Target, alanine--tRNA ligase from Bacteroidales: MRKQLEDYMREKAGVLKTQLLARASDRRGVKLIHYTGKGNPDILKDIAFRIKEETAESFMIAAGIIEDSKCTLLVMLSDDLVAGGLNAAKLVKDAARHIQGGGGGQPHFATAGGKNIDGLSAAVDAVIDAAGMR

Starting minibinder: DFEEALRIIYRIARLFRYFYERNRGRLSRRQARMFEYEMYSLQDMLEQLESMSEEEEDEEELEFILENAEEQAYRLFEKFLREV

Structure prediction before any mutation:
Amino acid sequence: MRKQLEDYMREKAGVLKTQLLARASDRRGVKLIHYTGKGNPDILKDIAFRIKEETAESFMIAAGIIEDSKCTLLVMLSDDLVAGGLNAAKLVKDAARHIQGGGGGQPHFATAGGKNIDGLSAAVDAVIDAAGMR
Amino acid sequence: DFEEALRIIYRIARLFRYFYERNRGRLSRRQARMFEYEMYSLQDMLEQLESMSEEEEDEEELEFILENAEEQAYRLFEKFLREV
Repeated sequence: MRKQLEDYMREKAGVLKTQLLARASDRRGVKLIHYTGKGNPDILKDIAFRIKEETAESFMIAAGIIEDSKCTLLVMLSDDLVAGGLNAAKLVKDAARHIQGGGGGQPHFATAGGKNIDGLSAAVDAVIDAAGMR
Repeated sequence: DFEEALRIIYRIARLFRYFYERNRGRLSRRQARMFEYEMYSLQDMLEQLESMSEEEEDEEELEFILENAEEQAYRLFEKFLREV
């Protein structure tokens, strides 16, 4: 059981990571990895840490995840963006109003949860806009 | 009761830290880093809740953060037990 679950999570995270990286766009020299859709928030968190560990480039992850009747907003920032003044915790806290939610975290990584799924796309857009990655 | 709920979440977080420290060697470096960030995020929410409750700030926002902290605490424990 535990080994099967671990294998499943690893495989699923690897496939989705590849898809997200393939869709990434360049915004003023920053790789913007953007996602909104159904998923498991824990898988997206694992993907974010894999990308941060594997990427030497400037990057930002802005993701909205729908699971059941709830949603999660996730932001991760490369070290240079944080050094430049961006703060993932601030970005998610400010955007959480769109999903009737709240959350927090660290300057490099933060999440917020909410109940207003209809507002999730707007929340992700607000994070990208506030970070200057329009 | 808000104060009681907050105390329960603190206890869950402390209990999780105890099990994590004794079993972290069974995790990959990436998994351990992820759990450390999630524990920090939970602590940040708990500190926000204490500050907001003392200042009688937005009651609706307070409730949203409390619900998310509670869910994160239980989900974190469940996830750890699944991976260890």

Nothing here was measured at the bench: every structure and every outcome is a computed prediction.

## Trial 1: Glu61Leu

Glu61Leu, in the binder's third helix, is predicted to improve binding. The glutamate has no lasting contact with the target, whereas leucine rests against Gly101 in the target's glycine-rich loop. Glycine leaves the backbone exposed, so a nonpolar side chain can plausibly lie close against it. Leu61 is carried forward.

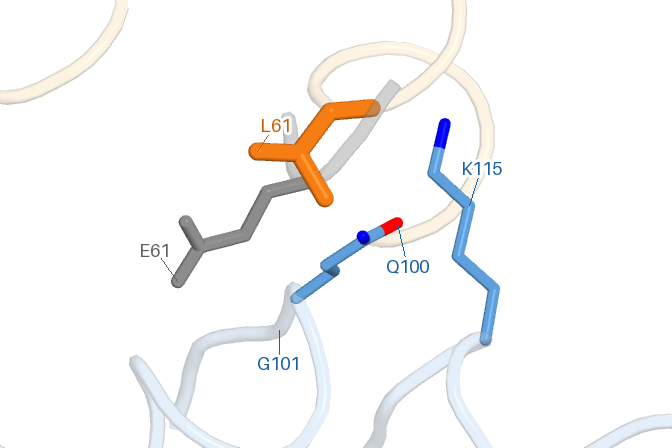
Glu61Leu near target Gln100, Gly101 and Lys115, with the old binder laid onto the new pose, the old side chain gray, the new one orange and target residues blue. Dashes in these pictures mark polar contacts in a single prediction; a bond that most other predictions lack is treated as absent in the text.

## Trial 2: Asp44Glu

With Asp44Glu, in the second helix, predicted binding is weaker. Both acids form a salt bridge with target Lys93, but glutamate loses aspartate's hydrogen bond to the backbone of target Gly105 and simply leans on Gly104 and Gly105. The extra methylene may be awkward so close to the loop. The running best keeps Asp44.

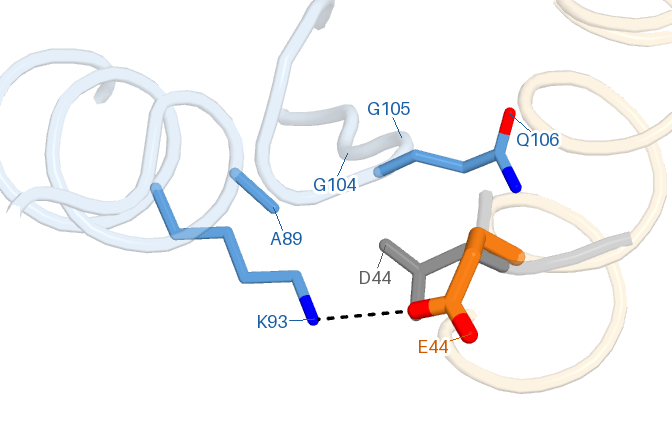
Asp44Glu with target Ala89, Lys93, Gly104, Gly105 and Gln106.

## Trial 3: Ile65Tyr

Ile65Tyr, in the third helix, makes a far poorer predicted binder. Isoleucine sits against target Gly101 and Gly102; with tyrosine, the binder cannot be placed reliably at all. That leaves no new contacts to read, though the ring is probably too bulky for this spot. Ile65 stays.

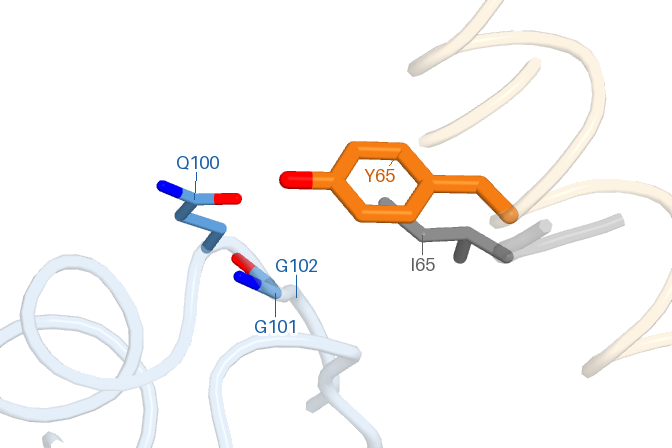
Ile65Tyr beside target Gln100, Gly101 and Gly102.

## Trial 4: Arg30Trp

The modelled interface improves with Arg30Trp, in the second helix. Arginine forms salt bridges with target Asp46 and Glu53, but also brings its positive charge close to target Arg50. Tryptophan lies across all three, and binder Lys79 now pairs with Asp46. A broad, neutral ring likely covers this stretch of target helix without the repulsion. Trp30 joins the running best.

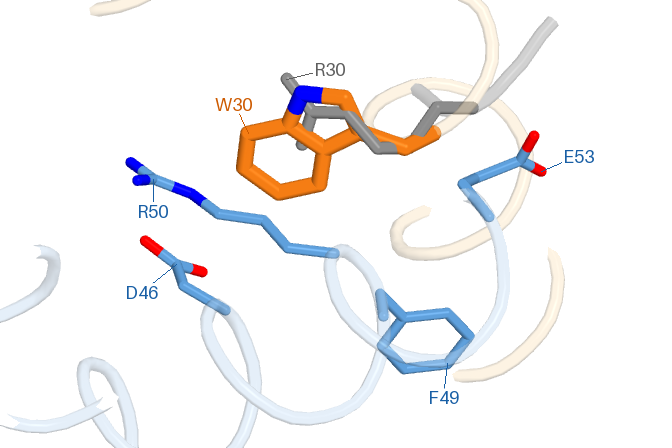
Arg30Trp against target Asp46, Phe49, Arg50 and Glu53.

## Trial 5: Leu61Gln and Lys79Arg

Leu61Gln and Lys79Arg, both in the third helix, are together predicted to boost binding. Glutamine replaces leucine's nonpolar contact with a hydrogen bond to the backbone of target Gly101. Arginine keeps lysine's salt bridge to target Asp46 and also reaches Asp42, as suits a broad guanidinium group facing an acidic patch. Either could be responsible, and both are kept.

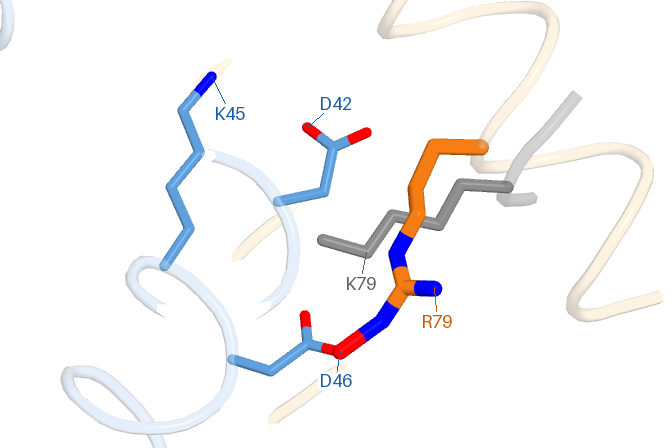
Lys79Arg with target Asp42, Lys45 and Asp46.

## Trial 6: Ile65Leu

Ile65Leu gives a better predicted binder. In the running best, isoleucine touches only target Gly102, while leucine covers Gly101 too. Nearby, binder Gln61 shifts its hydrogen bonding to target Lys115 and the Gln100 backbone. Given the tyrosine result, this site seems to favor a moderately sized aliphatic group, with leucine's branching the better fit. Leu65 is adopted.

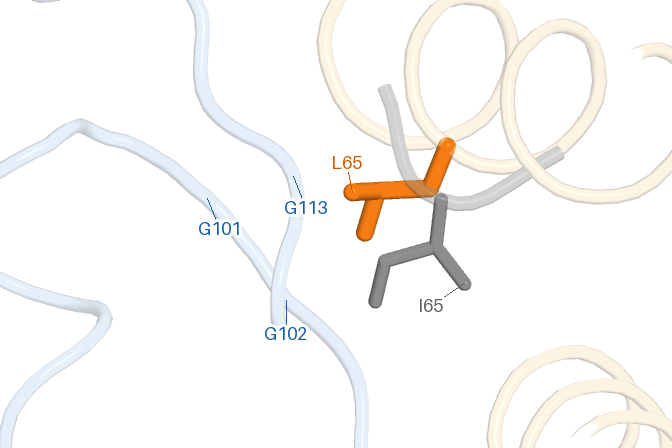
Ile65Leu near target Gly101, Gly102 and Gly113, with the old binder laid onto the new pose.

## Trial 7: Glu78Ser

Glu78Ser leaves predicted binding essentially unchanged. Neither side chain at this third-helix position makes a persistent contact with the target, which probably explains the indifference. The running best retains Glu78.

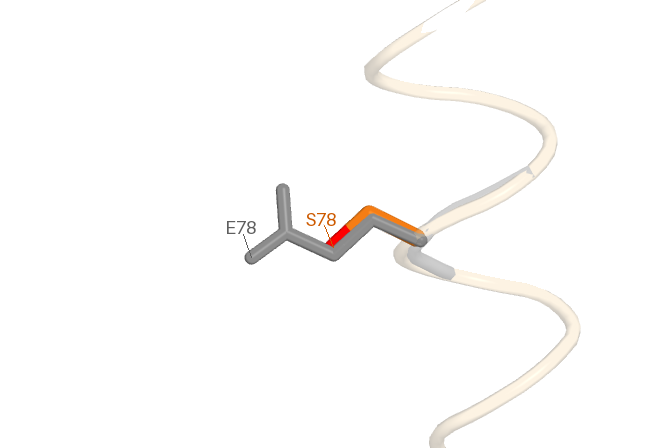
Glu78Ser, with no target residue near enough to draw.

## Trial 8: Phe64Asp

Phe64Asp, in the third helix, is predicted to impair binding. The phenyl ring lies against target Lys70, Gly114 and Lys115. Aspartate offers only a salt bridge to Lys115, and binder Gln61 loses its hydrogen bonds to the target. An exposed ion pair is apparently a poor exchange for a ring that can cover the lysines' aliphatic stems. Phe64 remains.

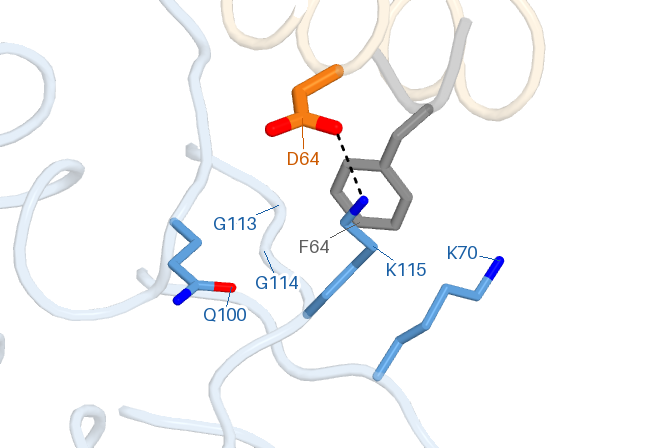
Phe64Asp among target Lys70, Gln100, Gly113, Gly114 and Lys115.

## Trial 9: Glu60Pro and Gln61Glu

Combining Glu60Pro and Gln61Glu in the third helix makes the modelled interface deteriorate sharply. Glu60 only grazes target Lys115, but Gln61 hydrogen-bonds to that lysine and to the Gln100 backbone; neither replacement holds any contact. Proline may disturb the helix, and glutamate cannot donate a hydrogen bond as glutamine does, but the effects cannot be separated. Neither mutation is kept.

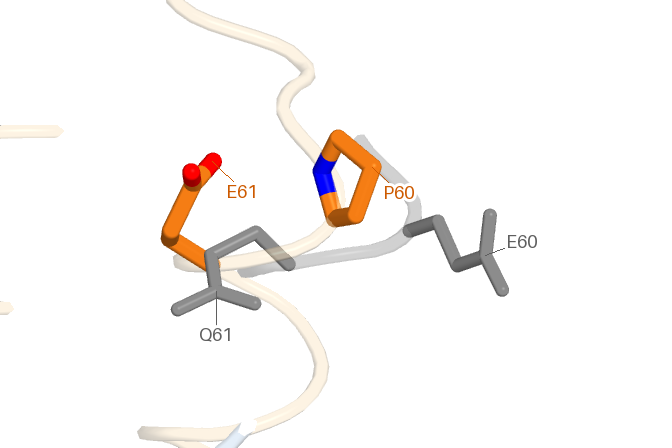
Gln61Glu and Glu60Pro, with the old binder laid onto the new pose and no target residue near enough to draw.

## Trial 10: Gln48Leu and Arg79His

Predicted binding is much weaker with Gln48Leu and Arg79His. Gln48, in the second helix, touches target Lys93 and hydrogen-bonds to the Gly103 backbone, whereas leucine finds no partner. Histidine still touches target Asp42 and hydrogen-bonds to Asp46, but, being shorter and mostly neutral, lacks arginine's salt bridges to them. Either loss could matter, and both mutations are dropped.

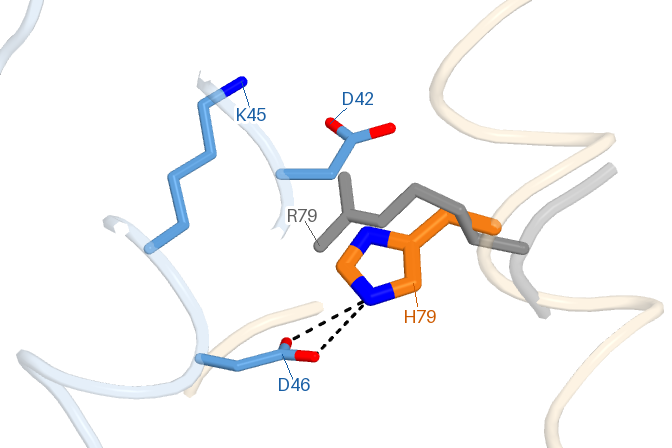
Arg79His with target Asp42, Lys45 and Asp46.

## Trial 11: Phe64Glu

Phe64Glu yields a poorer predicted binder. Glutamate lies along target Lys115 and forms a salt bridge with it, but gives up the ring's contacts with Lys70 and Gly114. Binder Gln61 again loses its hydrogen bonds. A longer acid, it seems, still cannot replace the aromatic surface, so Phe64 stays.

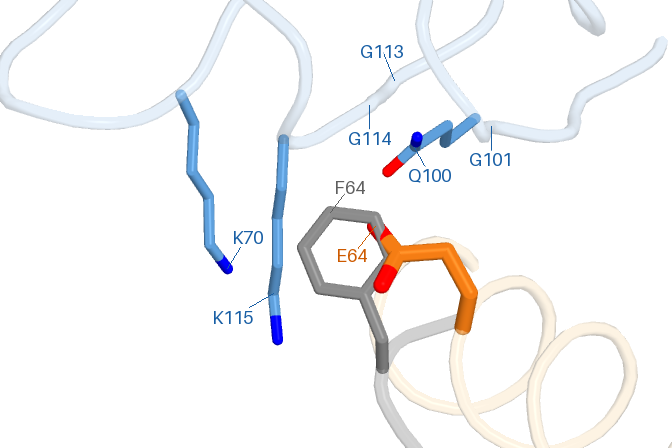
Phe64Glu among target Lys70, Gln100, Gly101, Gly113, Gly114 and Lys115.

## Trial 12: Arg33Asp and Gln61Leu

With Arg33Asp and Gln61Leu, predicted binding is stronger. In the second helix, aspartate preserves arginine's contact with target Phe49 and adds a salt bridge to Lys52, so the charge reversal looks well matched. Leu61 gives up glutamine's hydrogen bonds and returns to target Gly101. Those bonds are thus dispensable in this combination, although neither mutation can be credited alone. Both enter the running best.

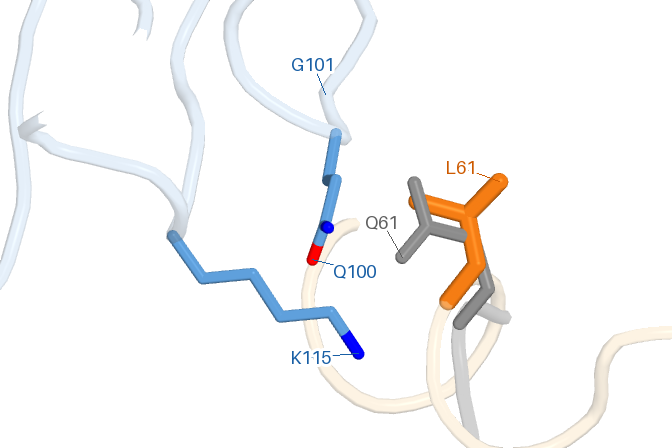
Gln61Leu near target Gln100, Gly101 and Lys115.

## Trial 13: Phe64Asp

On the updated running best, Phe64Asp is predicted to diminish binding severely. The ring here spans target Lys70, Gly113, Gly114 and Lys115, while aspartate reaches only Lys115, again through a salt bridge. Binder Leu61 also slips off target Gly101. The larger penalty may mean that these nonpolar neighbors support one another. Phe64 is retained.

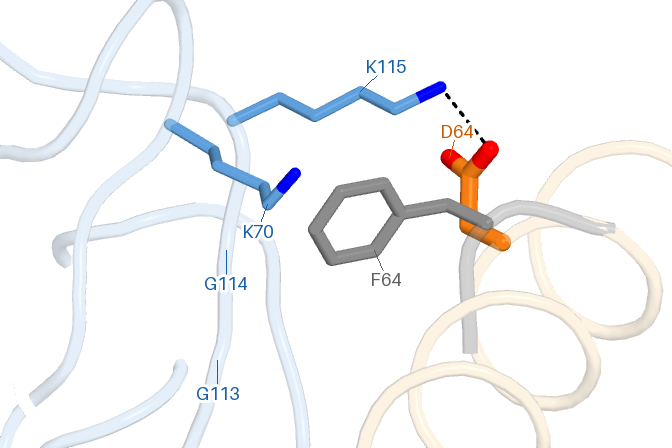
Phe64Asp with target Lys70, Gly113, Gly114 and Lys115.

## Trial 14: Gln48Phe and Asn68Met

The modelled interface deteriorates with Gln48Phe and Asn68Met. Phenylalanine forfeits glutamine's contact with target Lys93 and its hydrogen bond to the Gly103 backbone, and makes no stable contact in return. In the third helix, methionine settles against target Lys70 and Gly113, which asparagine only brushes. The loss at position 48 may outweigh that closer fit. The running best is unchanged.

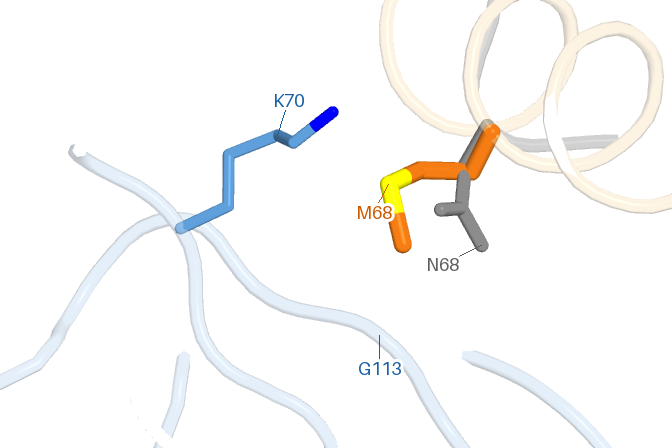
Asn68Met beside target Lys70 and Gly113.

## Trial 15: Arg75Asn

Arg75Asn, in the third helix, is predicted to impair binding. Arginine hydrogen-bonds to target Asn40 and forms salt bridges with Asp42 and Glu67; asparagine manages only a hydrogen bond to Asp42. Binder Arg79 also loses its pairing with target Asp46. This acidic patch seems to need both reach and positive charge, and Arg75 stays.

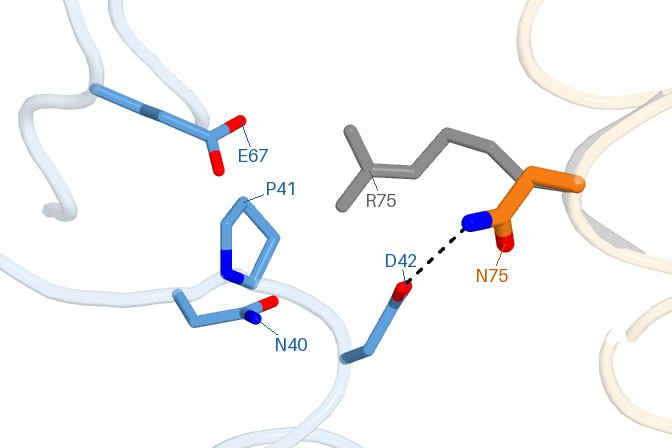
Arg75Asn with target Asn40, Pro41, Asp42 and Glu67.

## Trial 16: Asp44Ala, Gln48Phe and Asn68Met

Asp44Ala, Gln48Phe and Asn68Met together make a better predicted binder. Alanine gives up aspartate's salt bridge to target Lys93 and hydrogen bond to the Gly105 backbone, and sits against Gly104. Phe48, in place of the hydrogen-bonding glutamine, now lies over target Gly101 and Gly102. Met68 covers target Lys70, Gly113 and Gly114, well beyond asparagine's light touch.

Only Asp44Ala distinguishes this trial from trial 14, so it accounts for the reversal in this setting. A small side chain may let the helix settle against the loop and bring the ring into contact, which would also fit the penalty for Glu44. All three mutations are carried forward.

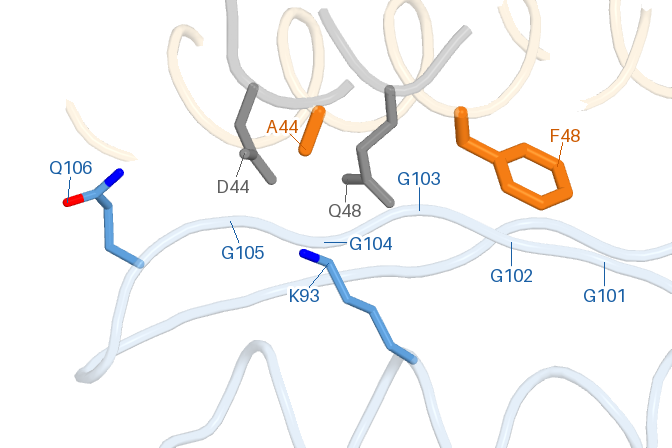
Asp44Ala and Gln48Phe alongside target Lys93 and the loop from Gly101 to Gln106.

## Trial 17: Met34Trp and Tyr37Leu

Met34Trp and Tyr37Leu, both in the second helix, are predicted to diminish binding greatly. Methionine lies across target Lys45, Asp46 and Phe49; tryptophan keeps Phe49 and hydrogen-bonds to Asp46, but loses Lys45. Leucine retains tyrosine's contacts with target Phe49, His108 and Phe109 but misses Gln106. Binder Asp33 also parts from target Lys52. Either change in shape could spoil the fit around Phe49, and neither is kept.

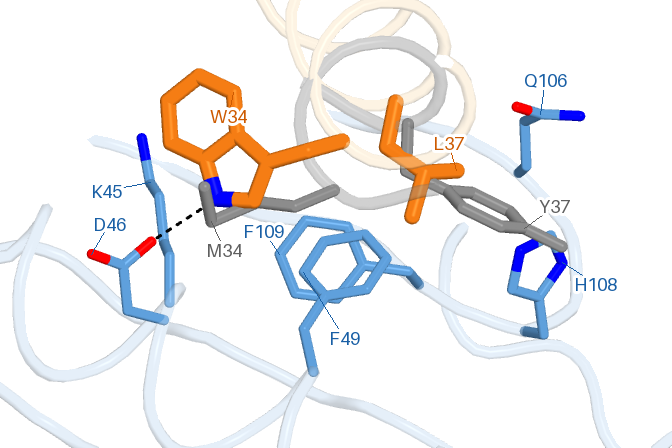
Tyr37Leu and Met34Trp with target Lys45, Asp46, Phe49, Gln106, His108 and Phe109.

## Trial 18: Met34Val and Met45Glu

Met34Val with Met45Glu, again in the second helix, gives a much poorer predicted binder, for which no trustworthy complex emerges. Valine may be too short to match Met34's reach across target Lys45, Asp46 and Phe49. Met45 only skims target Gly102 and Gly103, but a charge beside that backbone could be costly. With no contacts to inspect, the cause remains open. Both methionines stay.

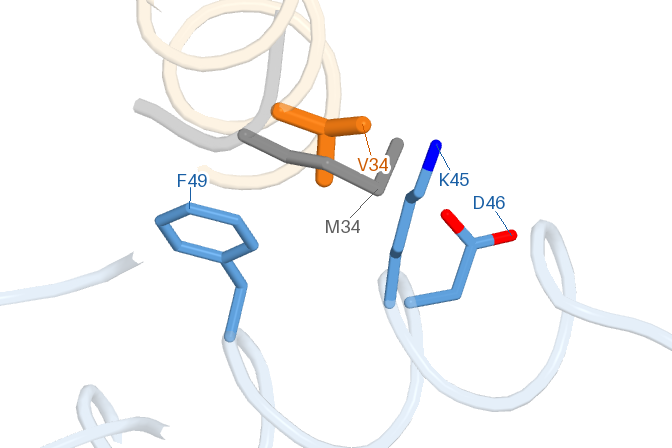
Met34Val near target Lys45, Asp46 and Phe49.

## The overall best design

The design from trial 16 is the overall best, a far better predicted binder than the start, with a confidently modelled interface. It carries Arg30Trp, Arg33Asp, Asp44Ala, Gln48Phe, Glu61Leu, Ile65Leu, Asn68Met and Lys79Arg.

Its sequence: DFEEALRIIYRIARLFRYFYERNRGRLSRWQADMFEYEMYSLQAMLEFLESMSEEEEDEELLEFLLEMAEEQAYRLFERFLREV

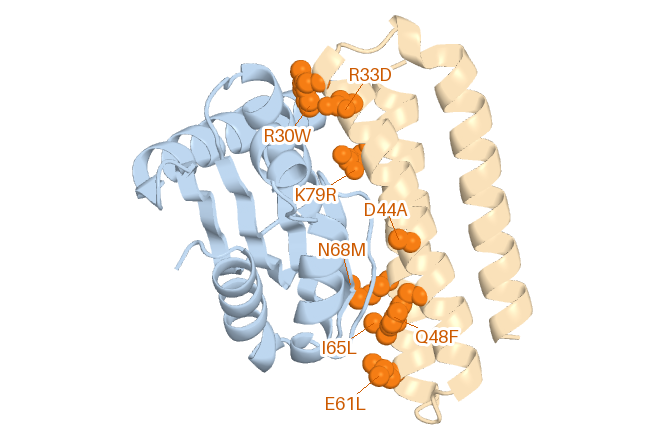
The whole final complex, with the target pale blue, the binder pale orange and side chains that differ from the start as orange spheres.

## What this target wants

Around the target's Phe49, the predictions favor broad nonpolar coverage from binder Trp30, Met34 and Tyr37, flanked by Asp33 opposite target Lys52. At the target's acidic patch of Asp42, Asp46 and Glu67, they favor long, positive side chains, the binder's Arg75 and Arg79.

Along the glycine-rich loop and the neighboring target residues Lys70 and Gly113 to Lys115, they favor nonpolar groups of the right size: leucine at binder positions 61 and 65, phenylalanine at 64, and a small alanine at 44 together with Phe48 and Met68, a pair that was unfavorable alongside Asp44.

The predictions argue against an acid at binder position 64 even when it forms a salt bridge, and against tyrosine at 65, glutamate at 44 and a short, neutral residue at 75. Proline at 60, leucine at 48, histidine at 79 and replacements for Met34, Tyr37 and Met45 also call for caution, though each was tested only alongside another mutation.